Student: The target is an Hpt domain-containing protein from Cryobacterium, possibly just one domain of it. What is the site like?

Tutor: It lies on helices and mixes hydrophobic, polar and charged side chains.

Student: Here is the target: MSSLVDPATLQRLRRDLGGDVAIQNRFVNDFLDLWHNRELRLCRALATADLEDADIVLLSIRSSSQMLGAVRLENTAGLLHRTLKDQDLPGCRQQLPRLAAVATDTCLALSRYIAR

And the starting binder, a nanobody: QVQLQESGGGLVQAGGSLRLSCTVSGRIDDSAAVGWFRQAAGKGREFVAAMIWRLGITYHTDSVKGRFTISKDSAKNTMYLQMNSLKPEDTAVYYCAHRVDYGLDDPESKYRNWGQGTQVTVSS

Co-folded model of the target and the binder:
């Protein structure tokens, strides 16, 4: 597992779920299934200056990333979220390609985790 | 933006059952959880049970595990709390509440929107 996903965090999640691998895999699969729609929602919110919706989507990305140990995605989304709080929409839009790239790599890492 | 309305409270004898409803209006986000808290007279508000809305994963405090079951009707945007084998110590005002960012910790401070509460009284 690369620096994209922290294995200690995934081990902690499994322990908090009582060792239940199936429930942990549901959290991972849910993240994978939601990513495309989260990305589209964020892009639309930033394009239409819907600051409230952008805030909600970024909070969702950050919290789910933190739970799964997706540390690089959590940090990248965090930077974008701070830029949103400064109401710098052009800065937010400039960060979207980096976020998408990190998310693509993160999803691949998580997919390999549940395939094991 | 999210509004919550509880119903179904009342007076019931110990050993009896009651089903509470929480109707949620407004946008429920993909990472949201909806939970039940209760507050007995003279005490702080305590966590009872919650559901991660999208996943349907539920969790309960130890004192109600096995007696209380949380479920939902997605078509009606309604969460239910089925309370069986009720005890006098279950007497409280029951609140449903909503948070936008689920986690396995359920501190009261994470819940952003609250209903008005419904009284449950369990007589001996």
């Amino acid at each position: 597992m690369s620096s994209l996903v922290d294995p200690a965090t995934l081990q902690r999640l499994r322990r908090d779920l009582g060792g239940d691998v199936a429930i942990q895999n549901r959290f991972v699969n849910d993240f994978l299934d939601l990513w495309h729609n989260r990305e589209l929602r964020l892009c639309r919110a930033l394009a239409t200056a819907d600051l409230e919706d952008a805030d909600i989507v970024l909070l969702s990305i950050r919290s789910s990333s933190q739970m799964l140990g997706a540390v690089r995605l959590e940090n990248t989304a965090g930077l974008l979220h701070r830029t949103l709080k400064d109401q710098d929409l052009p800065g937010c839009r400039q960060q979207l390609p980096r976020l998408a790239a990190v998310a693509t790599d993160t999803c691949l890492a998580l997919s390999r985790y549940i395939a094991r | 933006q999210v509004q919550l309305q509880e119903s179904g409270g009342g007076l019931v004898q110990a050993g009896g059952s009651l089903r509470l409803s929480c109707t949620v209006s407004g946008r429920i986000d993909d990472s949201a959880a909806v939970g039940w808290f209760r507050q007995a007279a003279g005490k702080g508000r305590e966590f009872v049970a919650a559901m991660i809305w999208r996943l349907g994963i539920t969790y309960h405090t130890d004192s109600v595990k096995g007696r209380f079951t949380i479920s939902k009707d997605s078509a009606k945007n309604t969460m239910y709390l089925q309370m069986n084998s009720l005890k006098p110590e279950d007497t409280a005002v029951y609140y449903c509440a909503h948070r936008v960012d689920y986690g396995l910790d359920d501190p009261e401070s994470k819940y952003r929107n609250w209903g008005q509460g419904t009284q449950v009284t369990v007589s001996s």

Tutor: We number each chain sequentially, without an antibody scheme. None of these binders has been made or assayed, so every structure and binding effect is a prediction.

Student: The first step is Leu55Tyr + Lys110Phe. Is it predicted to outperform the starting design?

Tutor: No, it underperforms. In CDR2, Leu55 lies against target Phe27 and Asp30, with a backbone hydrogen bond to Arg26. Lys110 in CDR3 has no lasting contact. The variant cannot be placed reliably, so the cause is unclear.

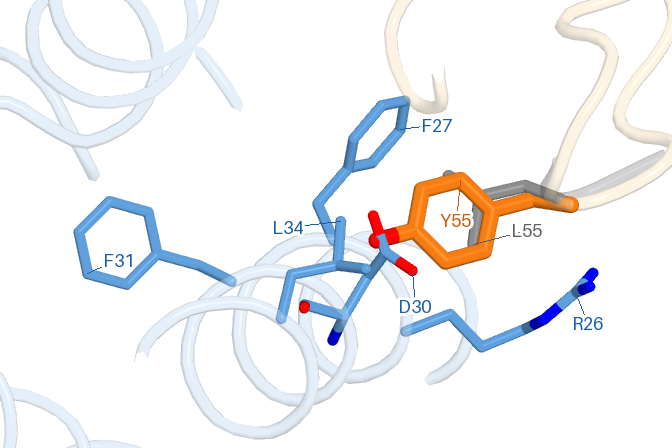
Leu55Tyr on the earlier pose near target Arg26, Phe27 and Asp30, with the old side chain gray, the new orange and the target's residues blue. The close-ups each come from a single predicted structure, whose polar contacts are dashed; only those that persist from model to model count as bonds in the text.

Student: Gain, loss or no change from Asp29Tyr + Arg54Phe?

Tutor: A predicted loss. Asp29 in CDR1 forms a salt bridge with target Arg41, and Arg54 in CDR2 forms one with target Asp30. Uncharged rings can supply neither, which may explain the uncertain pose.

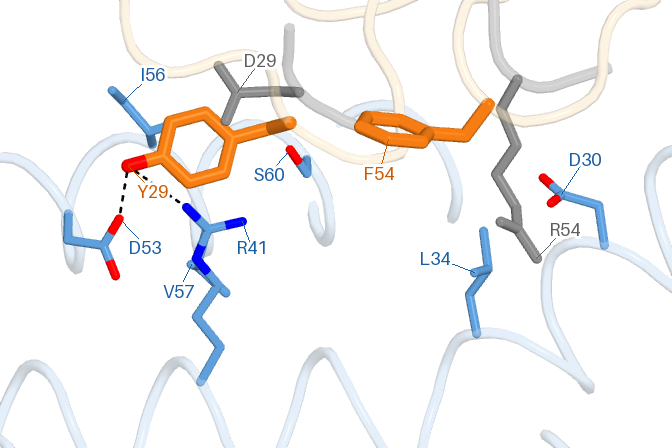
Asp29Tyr + Arg54Phe with target Asp30, Leu34, Arg41 and Ile56.

Student: Assess whether Ile57Val + Tyr102Asp is likely to gain or lose affinity.

Tutor: Likely to lose a great deal. Ile57 in CDR2 and Tyr102 in CDR3 both rest on target Phe27, and Tyr102 also reaches Met67. No dependable pose emerges; a small carboxylate probably suits that greasy surface poorly.

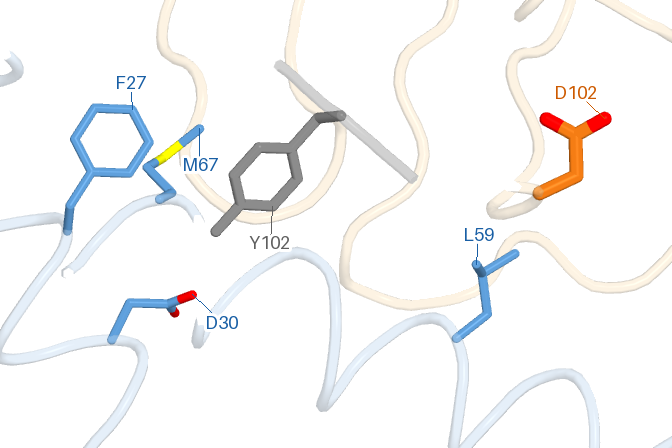
Tyr102Asp on the earlier pose, near target Phe27 and Met67.

Student: If the binder carried Asp30Met + Arg54Met, would its predicted binding get stronger?

Tutor: No, it would weaken sharply. The binder's own Asp30, in CDR1, touches target Leu34, as does Arg54. Methionine might seem a good neighbor for leucine, but it cannot keep Arg54's salt bridge to target Asp30, and the placement becomes doubtful.

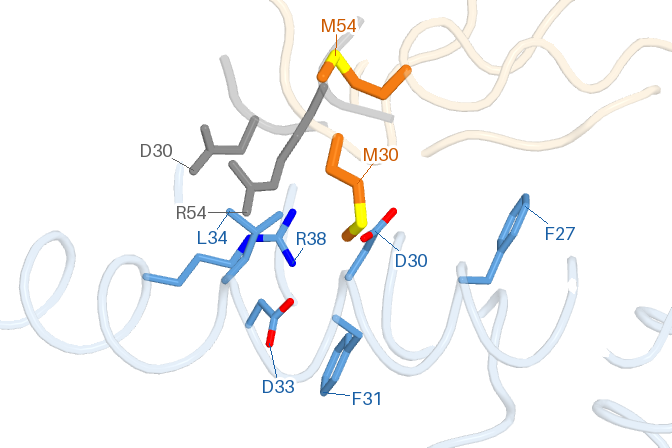
Asp30Met + Arg54Met with target Phe27, Asp30 and Leu34.

Student: Tell me plainly whether Leu55Lys + Tyr102Leu helps or harms predicted binding.

Tutor: It harms it badly. Both original residues cover target Phe27. Lysine brings charge to that ring and leucine offers less surface than tyrosine. Either could matter, but the new contacts are unresolved.

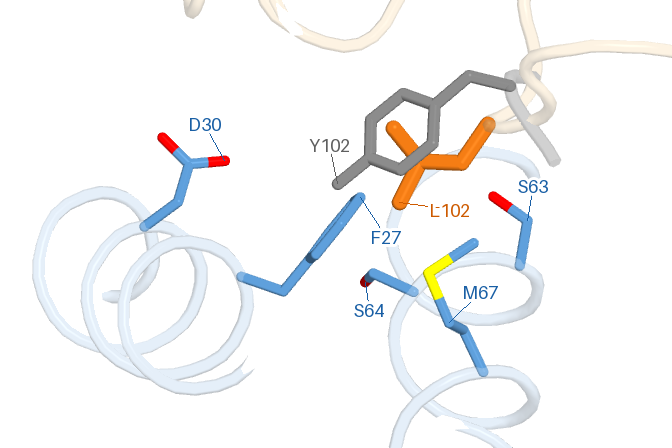
Tyr102Leu on the earlier pose, near target Phe27, Ser63 and Met67.

Student: Does Ile52Leu + Tyr102Phe outperform the starting design in the predictions?

Tutor: No, it underperforms, with no trustworthy pose. Ile52 in CDR2 also leans on target Phe27. Shifting its branch and removing Tyr102's hydroxyl are modest changes, so shape or polarity may matter finely here.

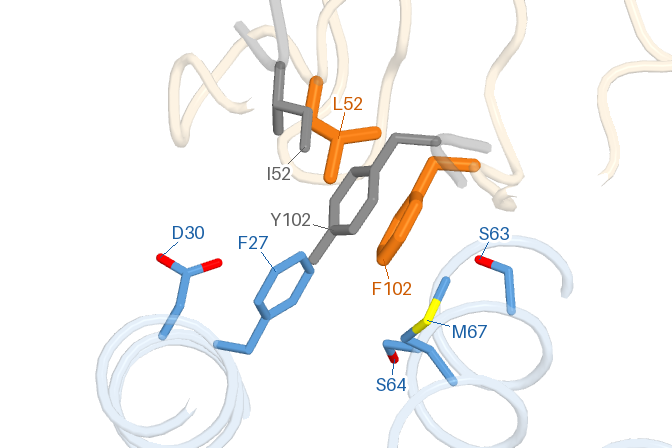
Ile52Leu + Tyr102Phe with target Phe27, Ser63 and Met67.

Student: What about Ser31Thr + Ile57Val: gain, loss or no change?

Tutor: A predicted gain, and this becomes the current lead. Thr31 in CDR1 gives up serine's hydrogen bond to target Ser60, and Val57 only grazes target Ile23 and Phe27. Meanwhile, binder Asp30 trades target Leu34 for a salt bridge with Arg41, Leu55 settles against target Arg26, and Tyr102 gains a backbone hydrogen bond to target Ser63. The benefit may come from this resettling, though neither substitution can take sole credit.

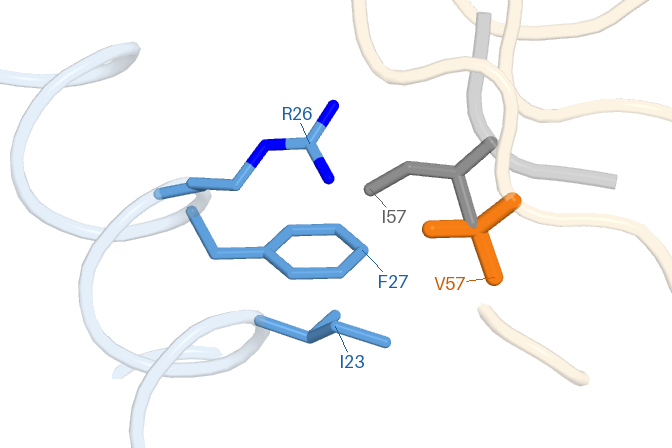
Ile57Val with target Ile23, Arg26 and Phe27.

Student: Is Tyr102Gly + Leu104Ile likely to gain or lose affinity?

Tutor: Likely to lose heavily. In the current lead, Tyr102 lies across target Ser63, Ser64 and Met67, while Leu104 in CDR3 meets target Asp16. Glycine removes the ring and loosens the loop, a plausible reason why no clear pose forms.

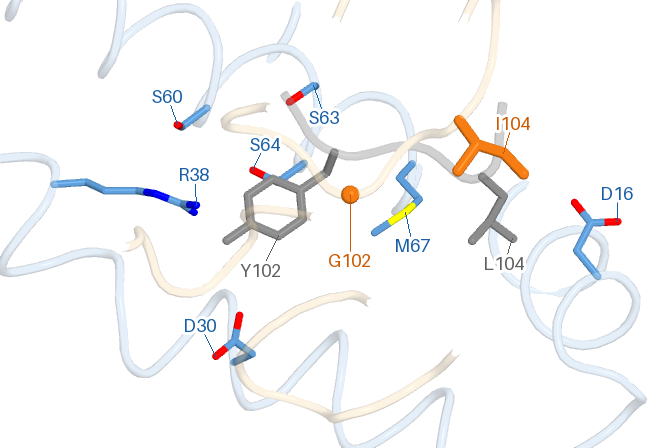
Tyr102Gly + Leu104Ile on the earlier pose, near target Asp16, Ser63, Ser64 and Met67.

Student: With Arg27Tyr + Tyr102Glu, would modelled binding get stronger?

Tutor: No, it would be much weaker. Arg27 in CDR1 sits near the like charge of target Arg41, but also pairs with target Asp53. Tyrosine removes both repulsion and attraction, while glutamate puts charge where a ring meets target Met67. The pose is too uncertain to separate these effects.

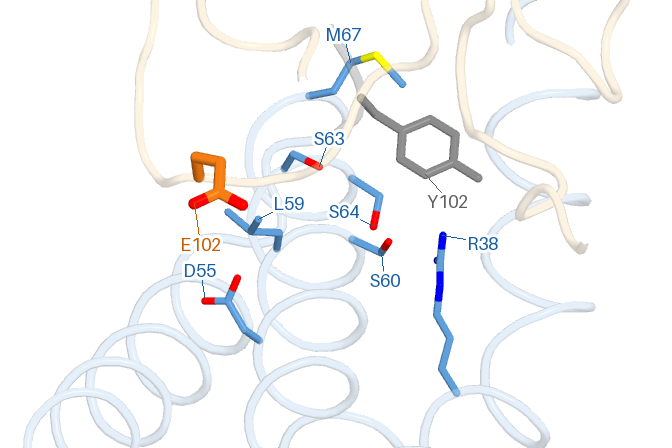
Tyr102Glu on the earlier pose, near target Ser63, Ser64 and Met67.

Student: Does Val57Gly + Val100Ile help or harm?

Tutor: It harms predicted binding greatly, leaving no credible placement. Val100 in CDR3 nestles against target Ile56 and Leu59, with a backbone hydrogen bond to Ser60. Isoleucine may crowd that spot, or glycine at 57 may unsettle CDR2.

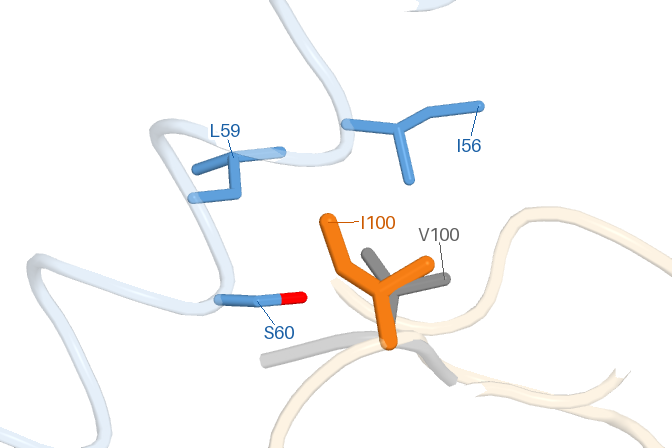
Val100Ile on the earlier pose, near target Ile56, Leu59 and Ser60.

Student: Is Leu104Arg + Arg112Lys expected to outperform the current lead?

Tutor: No, it falls far behind, without a reliable pose. Arginine might have paired with target Asp16, which Leu104 touches, and lysine keeps the charge that Arg112 in CDR3 offers target Asp55. Suitable charge alone seems insufficient.

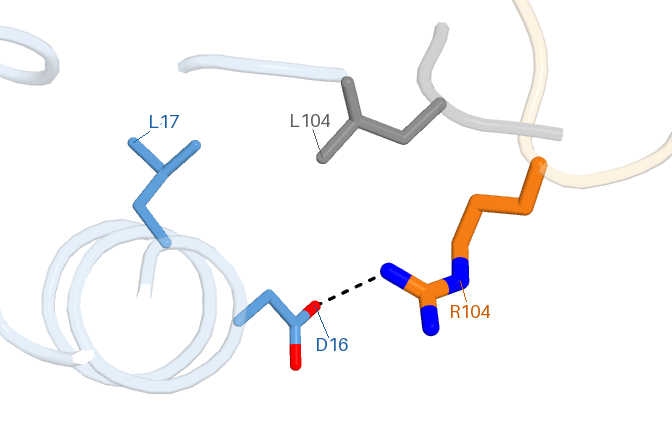
Leu104Arg with target Asp16 and Leu17.

Student: Gain, loss or no change from Thr31Leu + Leu104Phe?

Tutor: A predicted gain, and both substitutions join the current lead. Position 31 has no persistent contact before or after, and Phe104 rests on target Asp16 as leucine did. A broader ring may fill the space better, but the contacts do not explain the gain.

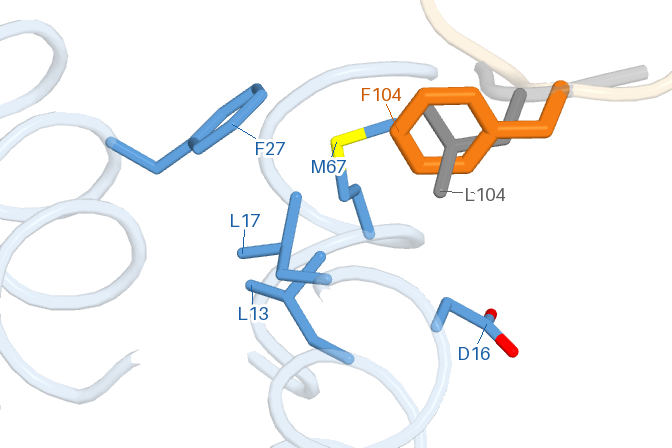
Leu104Phe with target Leu13, Asp16, Leu17 and Met67.

Student: Assess the likely affinity change from Leu55Tyr + Asp101Gly.

Tutor: Likely to gain, so both carry forward. Tyr55 keeps leucine's contacts with target Arg26, Phe27 and Asp30, reaches Ile23, and hydrogen bonds to that aspartate. Position 101 in CDR3 only brushes target Leu59 and Ser63 either way. Arg112 gains a salt bridge to target Glu52, while Ile52, Arg54 and Val100 let go of target Phe27, Leu34 and Leu59, respectively.

Tyrosine's ring and hydroxyl seem to suit this mixed surface. Yet Leu55Tyr was also in the losing first step, so its partner substitution or the surrounding sequence probably matters.

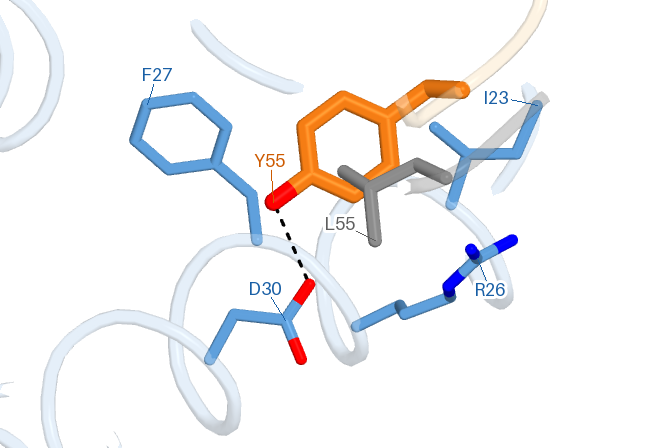
Leu55Tyr with target Ile23, Arg26, Phe27 and Asp30.

Student: Would Asp30Glu + Phe104Met make predicted binding stronger?

Tutor: No, far weaker, and the pose is indeterminate. Binder Asp30 pairs with target Arg41 and touches Ile56, while Phe104 now spans target Asp16 and Met67. The substitutions keep charge and hydrophobicity, so the extra length or the missing ring may be responsible.

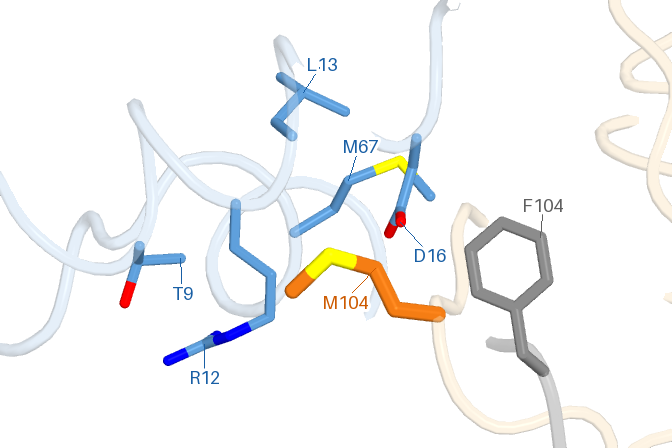
Phe104Met with target Leu13, Asp16 and Met67.

Student: Plainly, does Arg54Ile + Tyr55Phe help or harm?

Tutor: It does severe harm to predicted binding. Arg54's salt bridge and Tyr55's hydrogen bond both go to target Asp30. Neither new side chain can donate a hydrogen bond, which may be why no convincing pose remains.

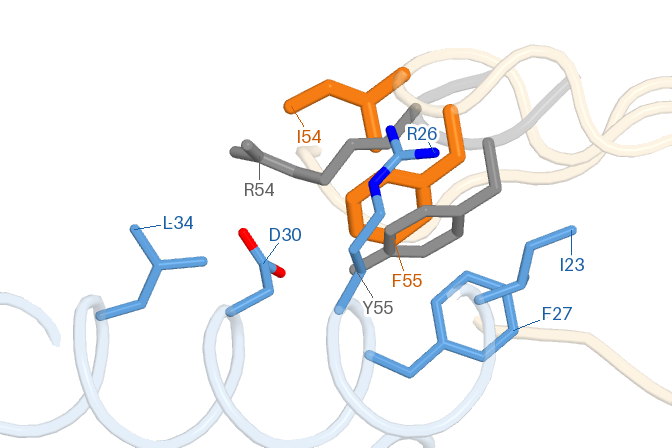
Arg54Ile + Tyr55Phe with target Arg26, Phe27 and Asp30.

Student: Does Arg27Lys + Val100Thr outperform the current lead in the predictions?

Tutor: No, it underperforms by a wide margin and cannot be placed securely. Lysine keeps Arg27's positive charge near target Arg41. Threonine resembles Val100 in shape but brings a hydroxyl to target Ile56, perhaps spoiling a hydrophobic contact.

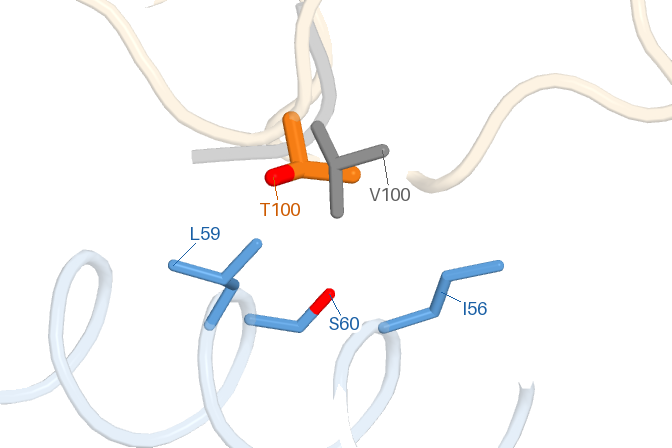
Val100Thr on the earlier pose, near target Ile56, Leu59 and Ser60.

Student: Which design is best overall?

Tutor: The one carrying Ser31Leu + Leu55Tyr + Ile57Val + Asp101Gly + Leu104Phe. Its predicted binding is far better than the starting design's, with moderate confidence in the interface.

Its sequence is: QVQLQESGGGLVQAGGSLRLSCTVSGRIDDLAAVGWFRQAAGKGREFVAAMIWRYGVTYHTDSVKGRFTISKDSAKNTMYLQMNSLKPEDTAVYYCAHRVGYGFDDPESKYRNWGQGTQVTVSS

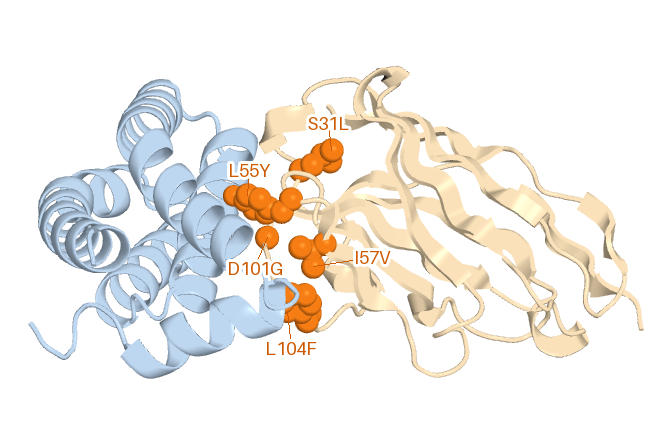
The final complex, with the target pale blue, the binder pale orange and the side chains that differ from the start as orange spheres.

Student: So what does this target want from a binder?

Tutor: The predictions favor aromatic rings over its hydrophobic patch: Tyr55 on target Ile23 and Phe27, Tyr102 on Phe27 and Met67, and Phe104 on Asp16 and Met67. Compact valines fit at 57, against target Leu17, and at 100, against target Ile56. They also favor well-placed polar partners: Arg54 and Tyr55 for target Asp30, binder Asp30 for target Arg41, and Arg112 for target Glu52 and Asp55.

Avoid replacing Tyr102, taking the charge from Arg54, or making Val100 larger or polar, and do not assume that a conservative swap is safe. Every variant with a substitution at 54, 100 or 102 fares worse, though substitutions always come in pairs, so each position's individual role remains an inference.